Editing a nanobody against a demethylmenaquinone methyltransferase

The starting design is a nanobody set against a demethylmenaquinone methyltransferase from Bacillota. All structures here are modeled, so every binding effect is a prediction and not a measurement. Numbering runs sequentially along each chain, without an antibody scheme.

Target: MAHKFNPEKKEKLDNSWRREVLPPKETLLEMGLKSGDIMADIGCGIGYFTTEAAKIVGESGRVYGLDILDEMLRETEEKAKRESISNIETLKTEEYDLKLDDESVTYAFTVNVVHEVEDKELFLREISRVLKAGGKLAVIDFEKREMDMGPPLGHRISIEEMEACLEAVGFKVVKKYSFSDVFYGLLSEK

Starting design: QVQLQESGGGLVQAGGSLRLSCAASGRTWEIAAMGWFRQAPGKEREFVATILFFNNKTYYTDSVKGRFTISRDNAKNTVYLQMNSLKPDDTAVYYCAAEDVYGFGSSGYGGYAYWGQGTQVTVSS

Predicted starting complex, target first:
Amino acid sequence: MAHKFNPEKKEKLDNSWRREVLPPKETLLEMGLKSGDIMADIGCGIGYFTTEAAKIVGESGRVYGLDILDEMLRETEEKAKRESISNIETLKTEEYDLKLDDESVTYAFTVNVVHEVEDKELFLREISRVLKAGGKLAVIDFEKREMDMGPPLGHRISIEEMEACLEAVGFKVVKKYSFSDVFYGLLSEK
Amino acid sequence: QVQLQESGGGLVQAGGSLRLSCAASGRTWEIAAMGWFRQAPGKEREFVATILFFNNKTYYTDSVKGRFTISRDNAKNTVYLQMNSLKPDDTAVYYCAAEDVYGFGSSGYGGYAYWGQGTQVTVSS
């Protein structure tokens, strides 16, 4: 039996740790995504948030699923197709180039990406470029503390460091979140 | 990446007990939960039990509640399945599986990304 099980065999587990810590619909709504938003899902992966975001923004909105890996974009496209979702557009990006026009989105969302980026201010400036004036940026990453799981402590970026990076680029942090003491969230405005 | 090694399977009489172990090695920091699945001949693989690492919460399929206990030894990256009051219907290959920390919008697939090779449990009448 093949050990590569996840993409083709969906386990019906309501008790998955991911759904307990960051339930996708509830997290997006709590962090201010709303009907009509034009959203960038930066580092969209297999579409965990992307497809729920598309449902929230509705037919008057749109979601850009952005990732540097073609494989991830194909997974997101297949998930959208299975769920009959038509308001998602995938784009292959580079680390510091989101391939979107200036001021083209109202909401940007990124989870577990910033801690992996070498030049965090350059990355955040690229996000600022694509956001409209008054647009929102939601960032989620691991709490910087000893845990049984997640990236090594030295590779994590603390909520204080993240807030400082956001402010250095000109974002105004408007709300802070804790998700089961595993992740923090920061909602900011351009 | 992550390897999972089951042990502790075997032949036991109905009403007896067995303890399965699953040791994780490699990039164990990538593991967010570990659990057990089983597959009897000619049947679909089914969920048995899981333990979530961030809060140690446990879940069981209904048919094993009160008889099976999942537990964890953090220092050894090992989970155990204590199986008591075994029934012939518990006969199956038991697989250890692990959920990774990915699948939120970073690289990785999410779900049960890592699987062991399985250990046979046979419960005789």

Binder residues A32, L52, E99 and V101 surround target W17. In CDR2, F54 lies against target E20, V21, M149, S180 and V182, while in CDR3, F104 occupies a largely hydrophobic pocket. The binder's W29 forms a backbone hydrogen bond with target G150, and its R72 pairs with target D148. Each step edits the working design, the best so far.

Step 1. The edit is Y to D at position 109, where the CDR3 tyrosine hydrogen-bonds to target E71 and touches M72 and E75. Predicted binding is about unchanged. The binder repositions and D109 finds no lasting partner, so the tyrosine's contacts seem dispensable. The starting design stays.

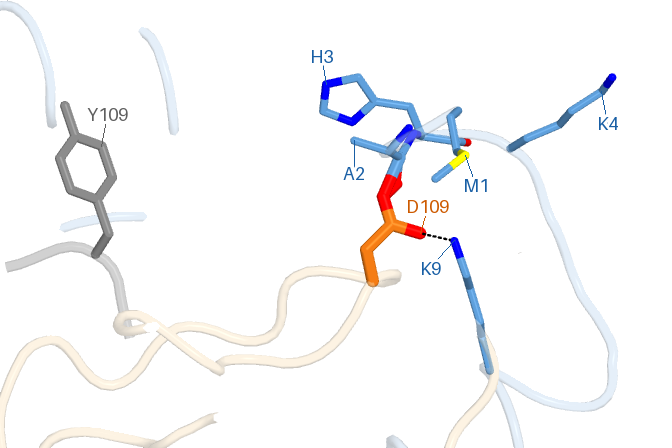
Y to D at position 109 near target M1, H3 and K4, with the old binder laid onto the new pose, the old side chain gray, the new one orange and target residues blue. Throughout, dashed lines are the polar contacts of just the one model drawn; the text follows the consensus of the predictions, so the two can differ.

Step 2. The edits are F to W at position 54, on the target's V21/M149 patch, and E to T at position 99, which hydrogen-bonds to target S16 and W17 and pairs with R18. Computed binding goes down sharply, leaving no reliable placement. Crowding by tryptophan or the lost salt bridge could be responsible. Neither edit is kept.

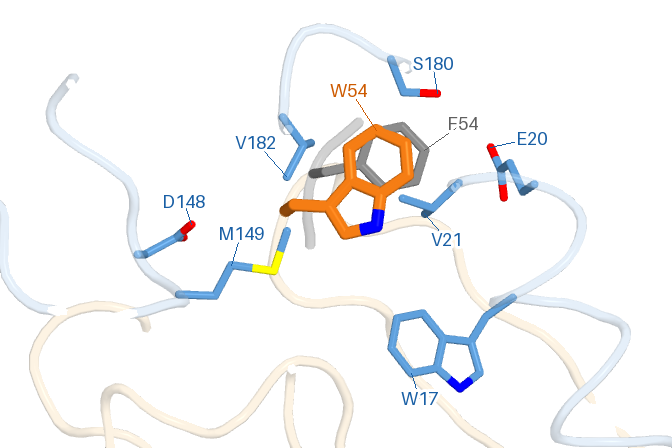
F to W at position 54, with target E20, V21, M149 and V182.

Step 3. The edits are Y to D at position 102, which grazes target R18, and F to L at position 104, whose pocket includes target W17, L22, Y48, F49 and F183. Predicted binding is far weaker, and the docking becomes uncertain. Removing both CDR3 rings may cost this pose too much packing. Both edits are dropped.

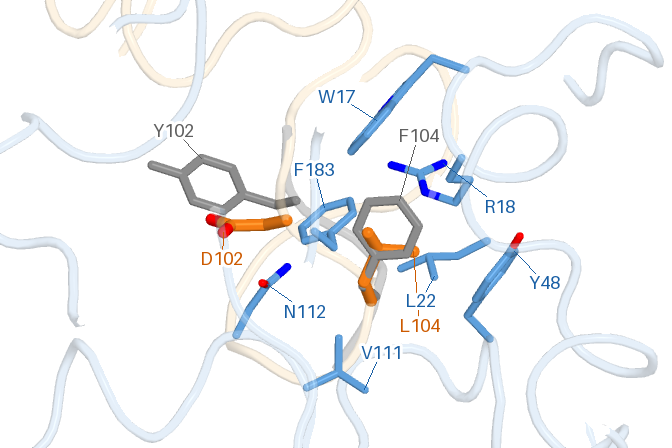
F to L at position 104 and Y to D at position 102, with target W17, R18, Y48 and N112.

Step 4. The edits are A to L at position 32, against target W17, and F to M at position 104, in the pocket. The pair is predicted to be very harmful and is discarded. No dependable pose emerges; leucine may crowd W17, though the edits cannot be separated.

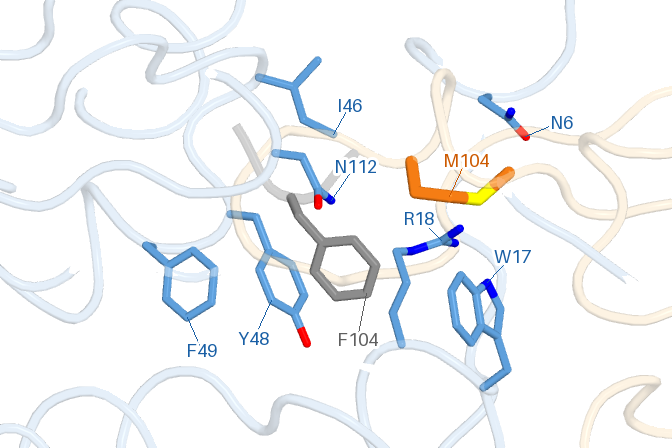
F to M at position 104, laid onto the earlier pose, with target W17, R18, Y48 and F49.

Step 5. The edit is F to I at position 54, which covers target V21, M149 and V182. Computed binding goes down steeply, with no trustworthy pose, and F54 stays. Isoleucine is also hydrophobic, so this patch probably needs the flat shape and size of a phenyl ring.

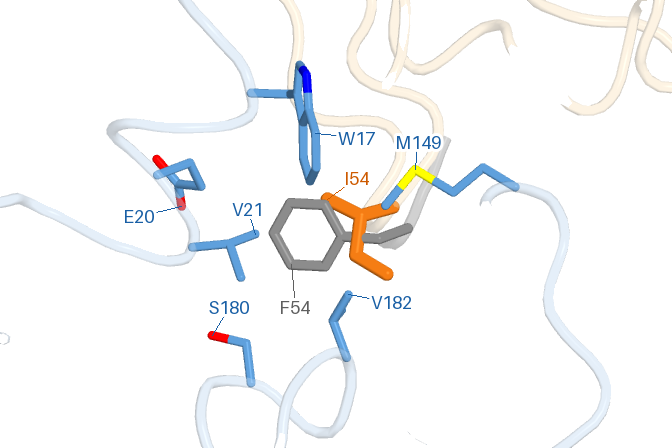
F to I at position 54, with target V21, M149, S180 and V182.

Step 6. The edit is E to R at position 30, a CDR1 residue with no persistent target contact. Predicted binding is stronger, and this becomes the working design. R30 has no partner either, but the binder resettles: its W29 gains packing with target G150 and P151, its K76 meets target D148, and its E99 loses the salt bridge to target R18. The charge reversal may suit this acidic target.

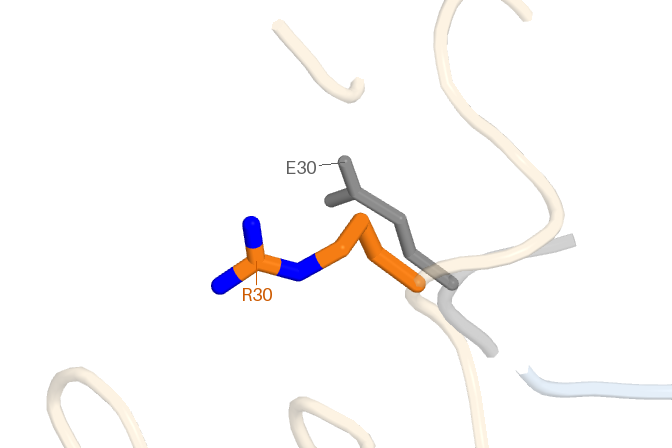
E to R at position 30, with no target residue close enough to draw.

Step 7. The edit is N to H at position 55, a CDR2 residue that stays clear of the target. It is predicted to diminish binding and is dropped. H55 gains nothing, while neighboring F54 loses target E20 and M149, suggesting a disturbed loop.

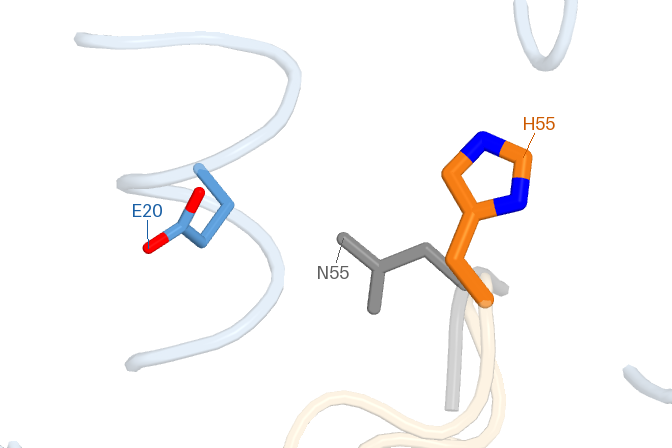
N to H at position 55, with target E20.

Step 8. The edits are F to W at position 54, still on its patch, and Y to A at position 102, which now touches target N112 and hydrogen-bonds to H115. Predicted binding is much weaker, without a credible pose. A bulkier ring at one anchor or a missing ring at the other could explain it. Neither is kept.

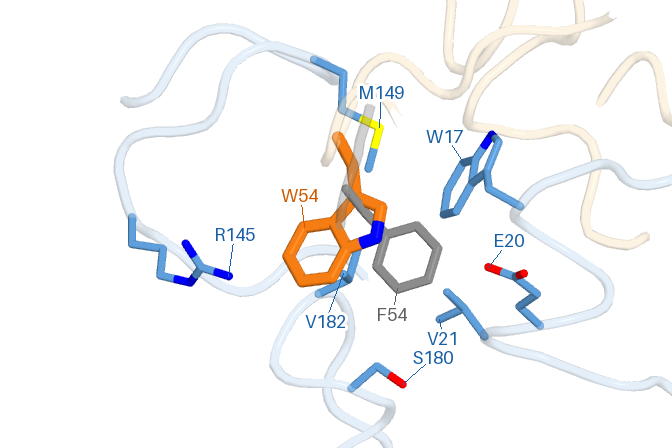
F to W at position 54, with target W17, V21, M149 and V182.

Step 9. The edits are D to N at position 100, lightly touching target W17, and G to F at position 103, brushing target R18 and I46. Computed binding goes down heavily, and the pair is set aside. The placement is unresolved; CDR3 may need glycine's small size or flexibility.

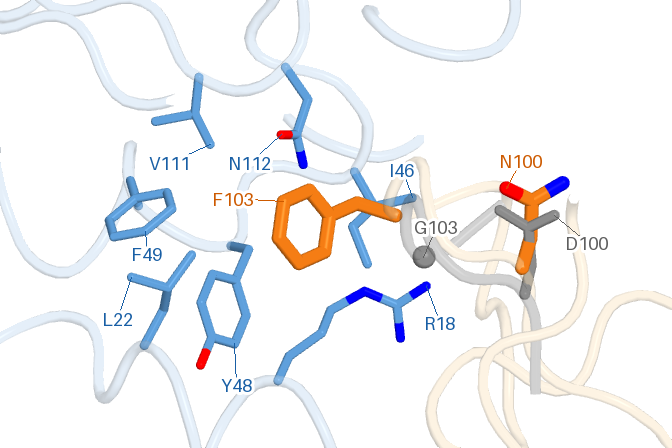
G to F at position 103 and D to N at position 100, with target R18, I46 and Y48.

Step 10. The edits are E to T at position 99, hydrogen-bonded to the backbone of target W17, and Y to K at position 102, hydrogen-bonded to target H115. They are predicted to be severely harmful and are dropped. No convincing complex forms, perhaps because threonine is too short or lysine cannot replace the ring.

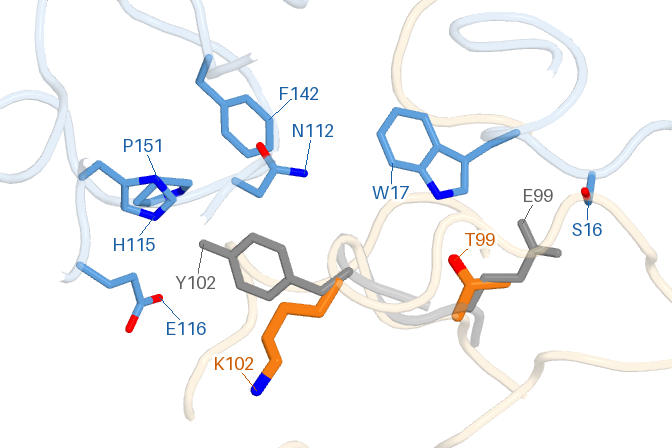
Y to K at position 102 and E to T at position 99, laid onto the earlier pose, with target W17, N112 and H115.

Step 11. The edits are F to H at position 53, which skims target D148 and M149, and F to M at position 104, now modeled outside the pocket against target M72. The pair is predicted to be harmless but no real gain, and is not kept. Both new residues retain those contacts, which apparently do not require phenylalanine.

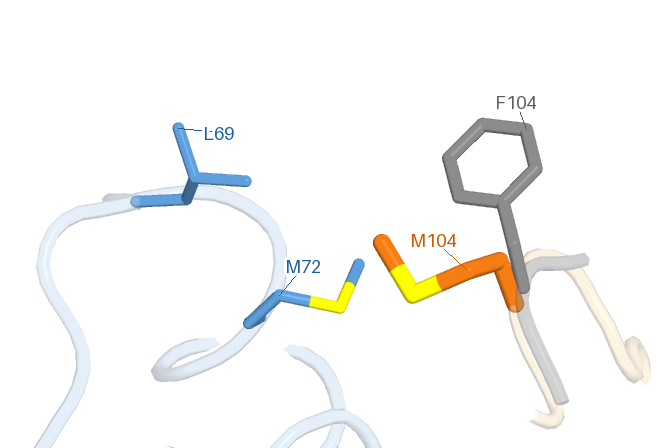
F to M at position 104, with target L69 and M72.

Step 12. The edits are R to S at position 30, still without a partner, and Y to F at position 102, beside target N112 and H115. Predicted binding is far weaker, so both are dropped. The binder moves, and F102, lacking the hydroxyl, loses the hydrogen bond and only grazes H115. Losing the arginine's charge may also contribute.

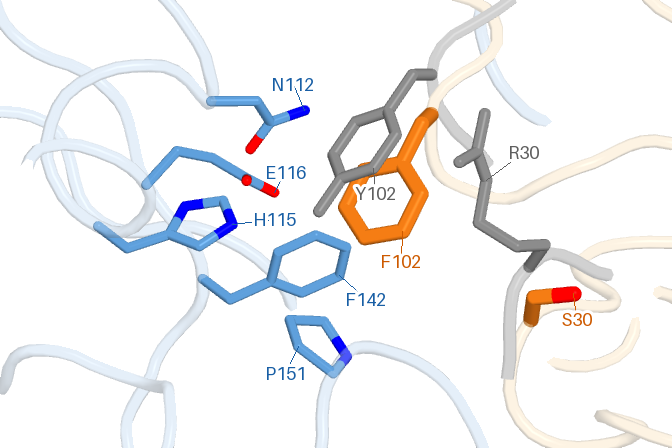
Y to F at position 102 and R to S at position 30, with target N112, H115 and F142.

Step 13. The edits are M to T at position 34, which has no regular target contact, and Y to K at position 109, now against target F5. Computed binding goes up, and both join the working design. Neither new residue holds the target. In the adjusted pose, binder N74 replaces K76 at target D148, and binder E99 reaches target N15. Added positive charge or altered CDR1 support may help, but the contacts do not settle it.

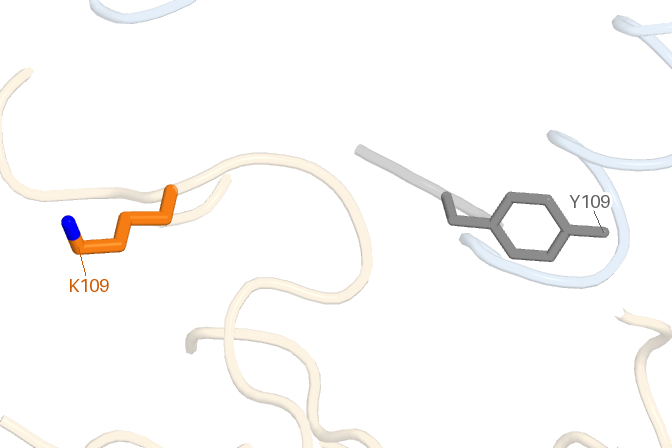
Y to K at position 109, with the old binder laid onto the new pose and no target residue close enough to draw.

Step 14. The edits are E to K at position 99, against target N15 and W17, and G to P at position 110, just reaching target R18 and I46. They are predicted to diminish binding greatly and are discarded. The pose is uncertain; lysine may be repelled by R18, or proline may distort CDR3.

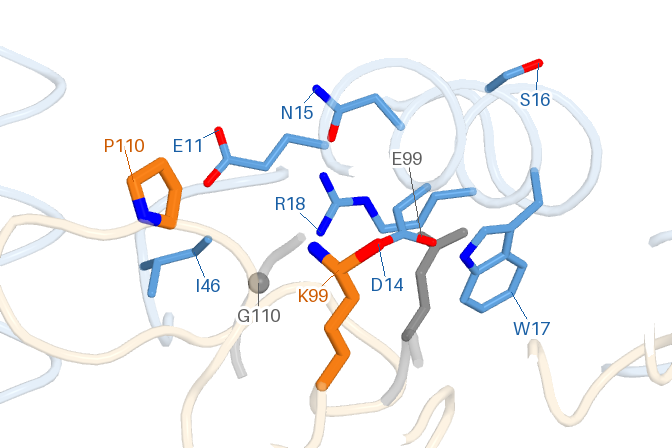
E to K at position 99 and G to P at position 110, with target N15, W17, R18 and I46.

Step 15. The edits are A to G at position 32, against target W17, and F to L at position 104, which is back in the pocket in the working design. Computed binding goes down markedly, and neither is kept. G32 only brushes target W17 and M149, while L104 leaves the pocket and grazes target M72. Alanine's methyl group may be the right fit beside W17.

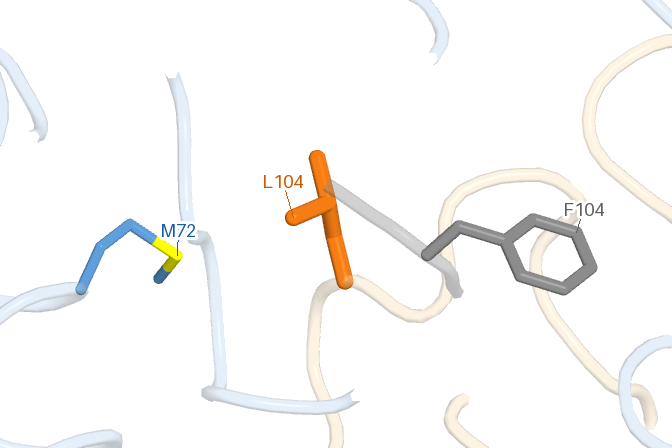
F to L at position 104, with target M72 and the old binder laid onto the new pose.

Step 16. The edit is I to P at position 31, in slight contact with target M149. Predicted binding is much weaker, and I31 stays. Proline keeps that contact, but the binder shifts and its R30 takes over from W29 in the backbone hydrogen bond to target G150. Proline probably forces CDR1 into a poorer shape.

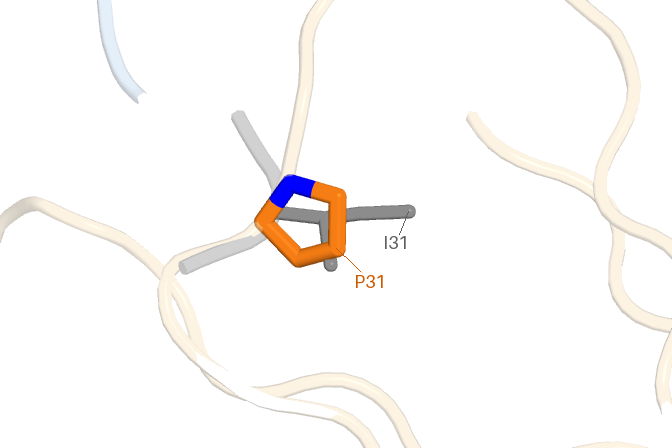
I to P at position 31, with no target residue close enough to draw.

Step 17. The edits are L to F at position 52, against target W17 and E20, and F to L at position 104, in the pocket. The pair is predicted to boost binding and is kept. The binder resettles with F52 spanning target N15, S16, W17 and E20, while L104 again only grazes target M72. The broader ring at 52 plausibly helps, though it is never tried alone.

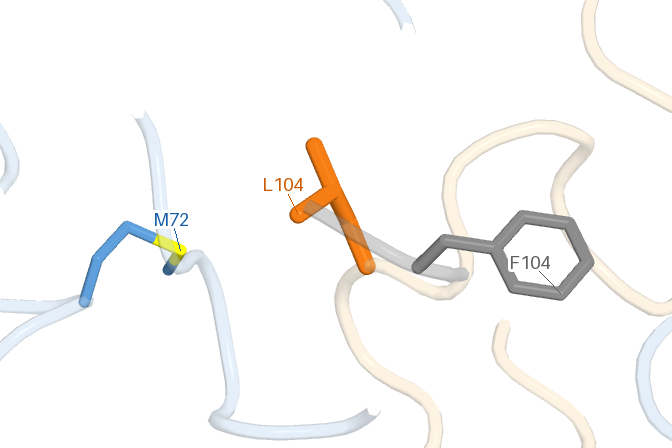
F to L at position 104, with the old binder laid onto the new pose beside target M72.

The design from step 17 is the best overall. It carries R30, T34, F52, L104 and K109, its interface is modeled with confidence, and its predicted binding is far stronger than the start's.

Final design: QVQLQESGGGLVQAGGSLRLSCAASGRTWRIAATGWFRQAPGKEREFVATIFFFNNKTYYTDSVKGRFTISRDNAKNTVYLQMNSLKPDDTAVYYCAAEDVYGLGSSGKGGYAYWGQGTQVTVSS

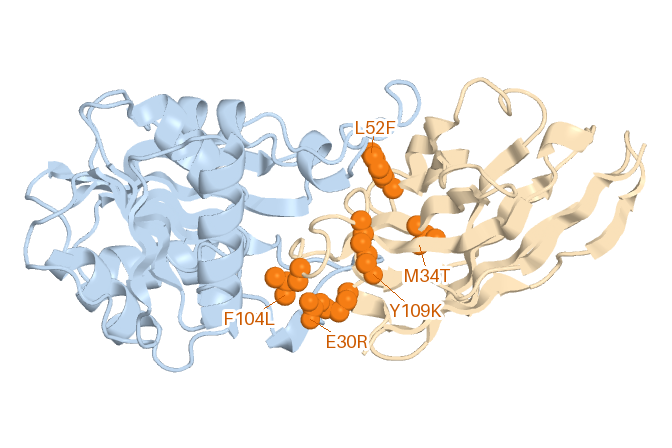
The whole final complex, with the target pale blue, the binder pale orange and side chains that differ from the start as orange spheres.

For this target, the predictions favor enclosing W17 with a small alanine at binder position 32, an aromatic ring at 52 and glutamate at 99. They favor phenylalanine at 54 on the target's V21/M149/V182 patch, tyrosine at 102 for target H115, and binder W29 against target G150 and P151. Polar partners complete the modeled interface: binder K57 and Y59 for target E20, and binder R72 and N74 for target D148.

Positive charge at 30 and 109 accompanies predicted gains without direct contacts, and filling the pocket from 104 appears optional. The predictions argue against isoleucine at 54, proline at 31 and histidine at 55. They also caution against tryptophan at 54, resizing 32, and replacing E99, Y102, G103 or G110, although that evidence comes only from paired edits.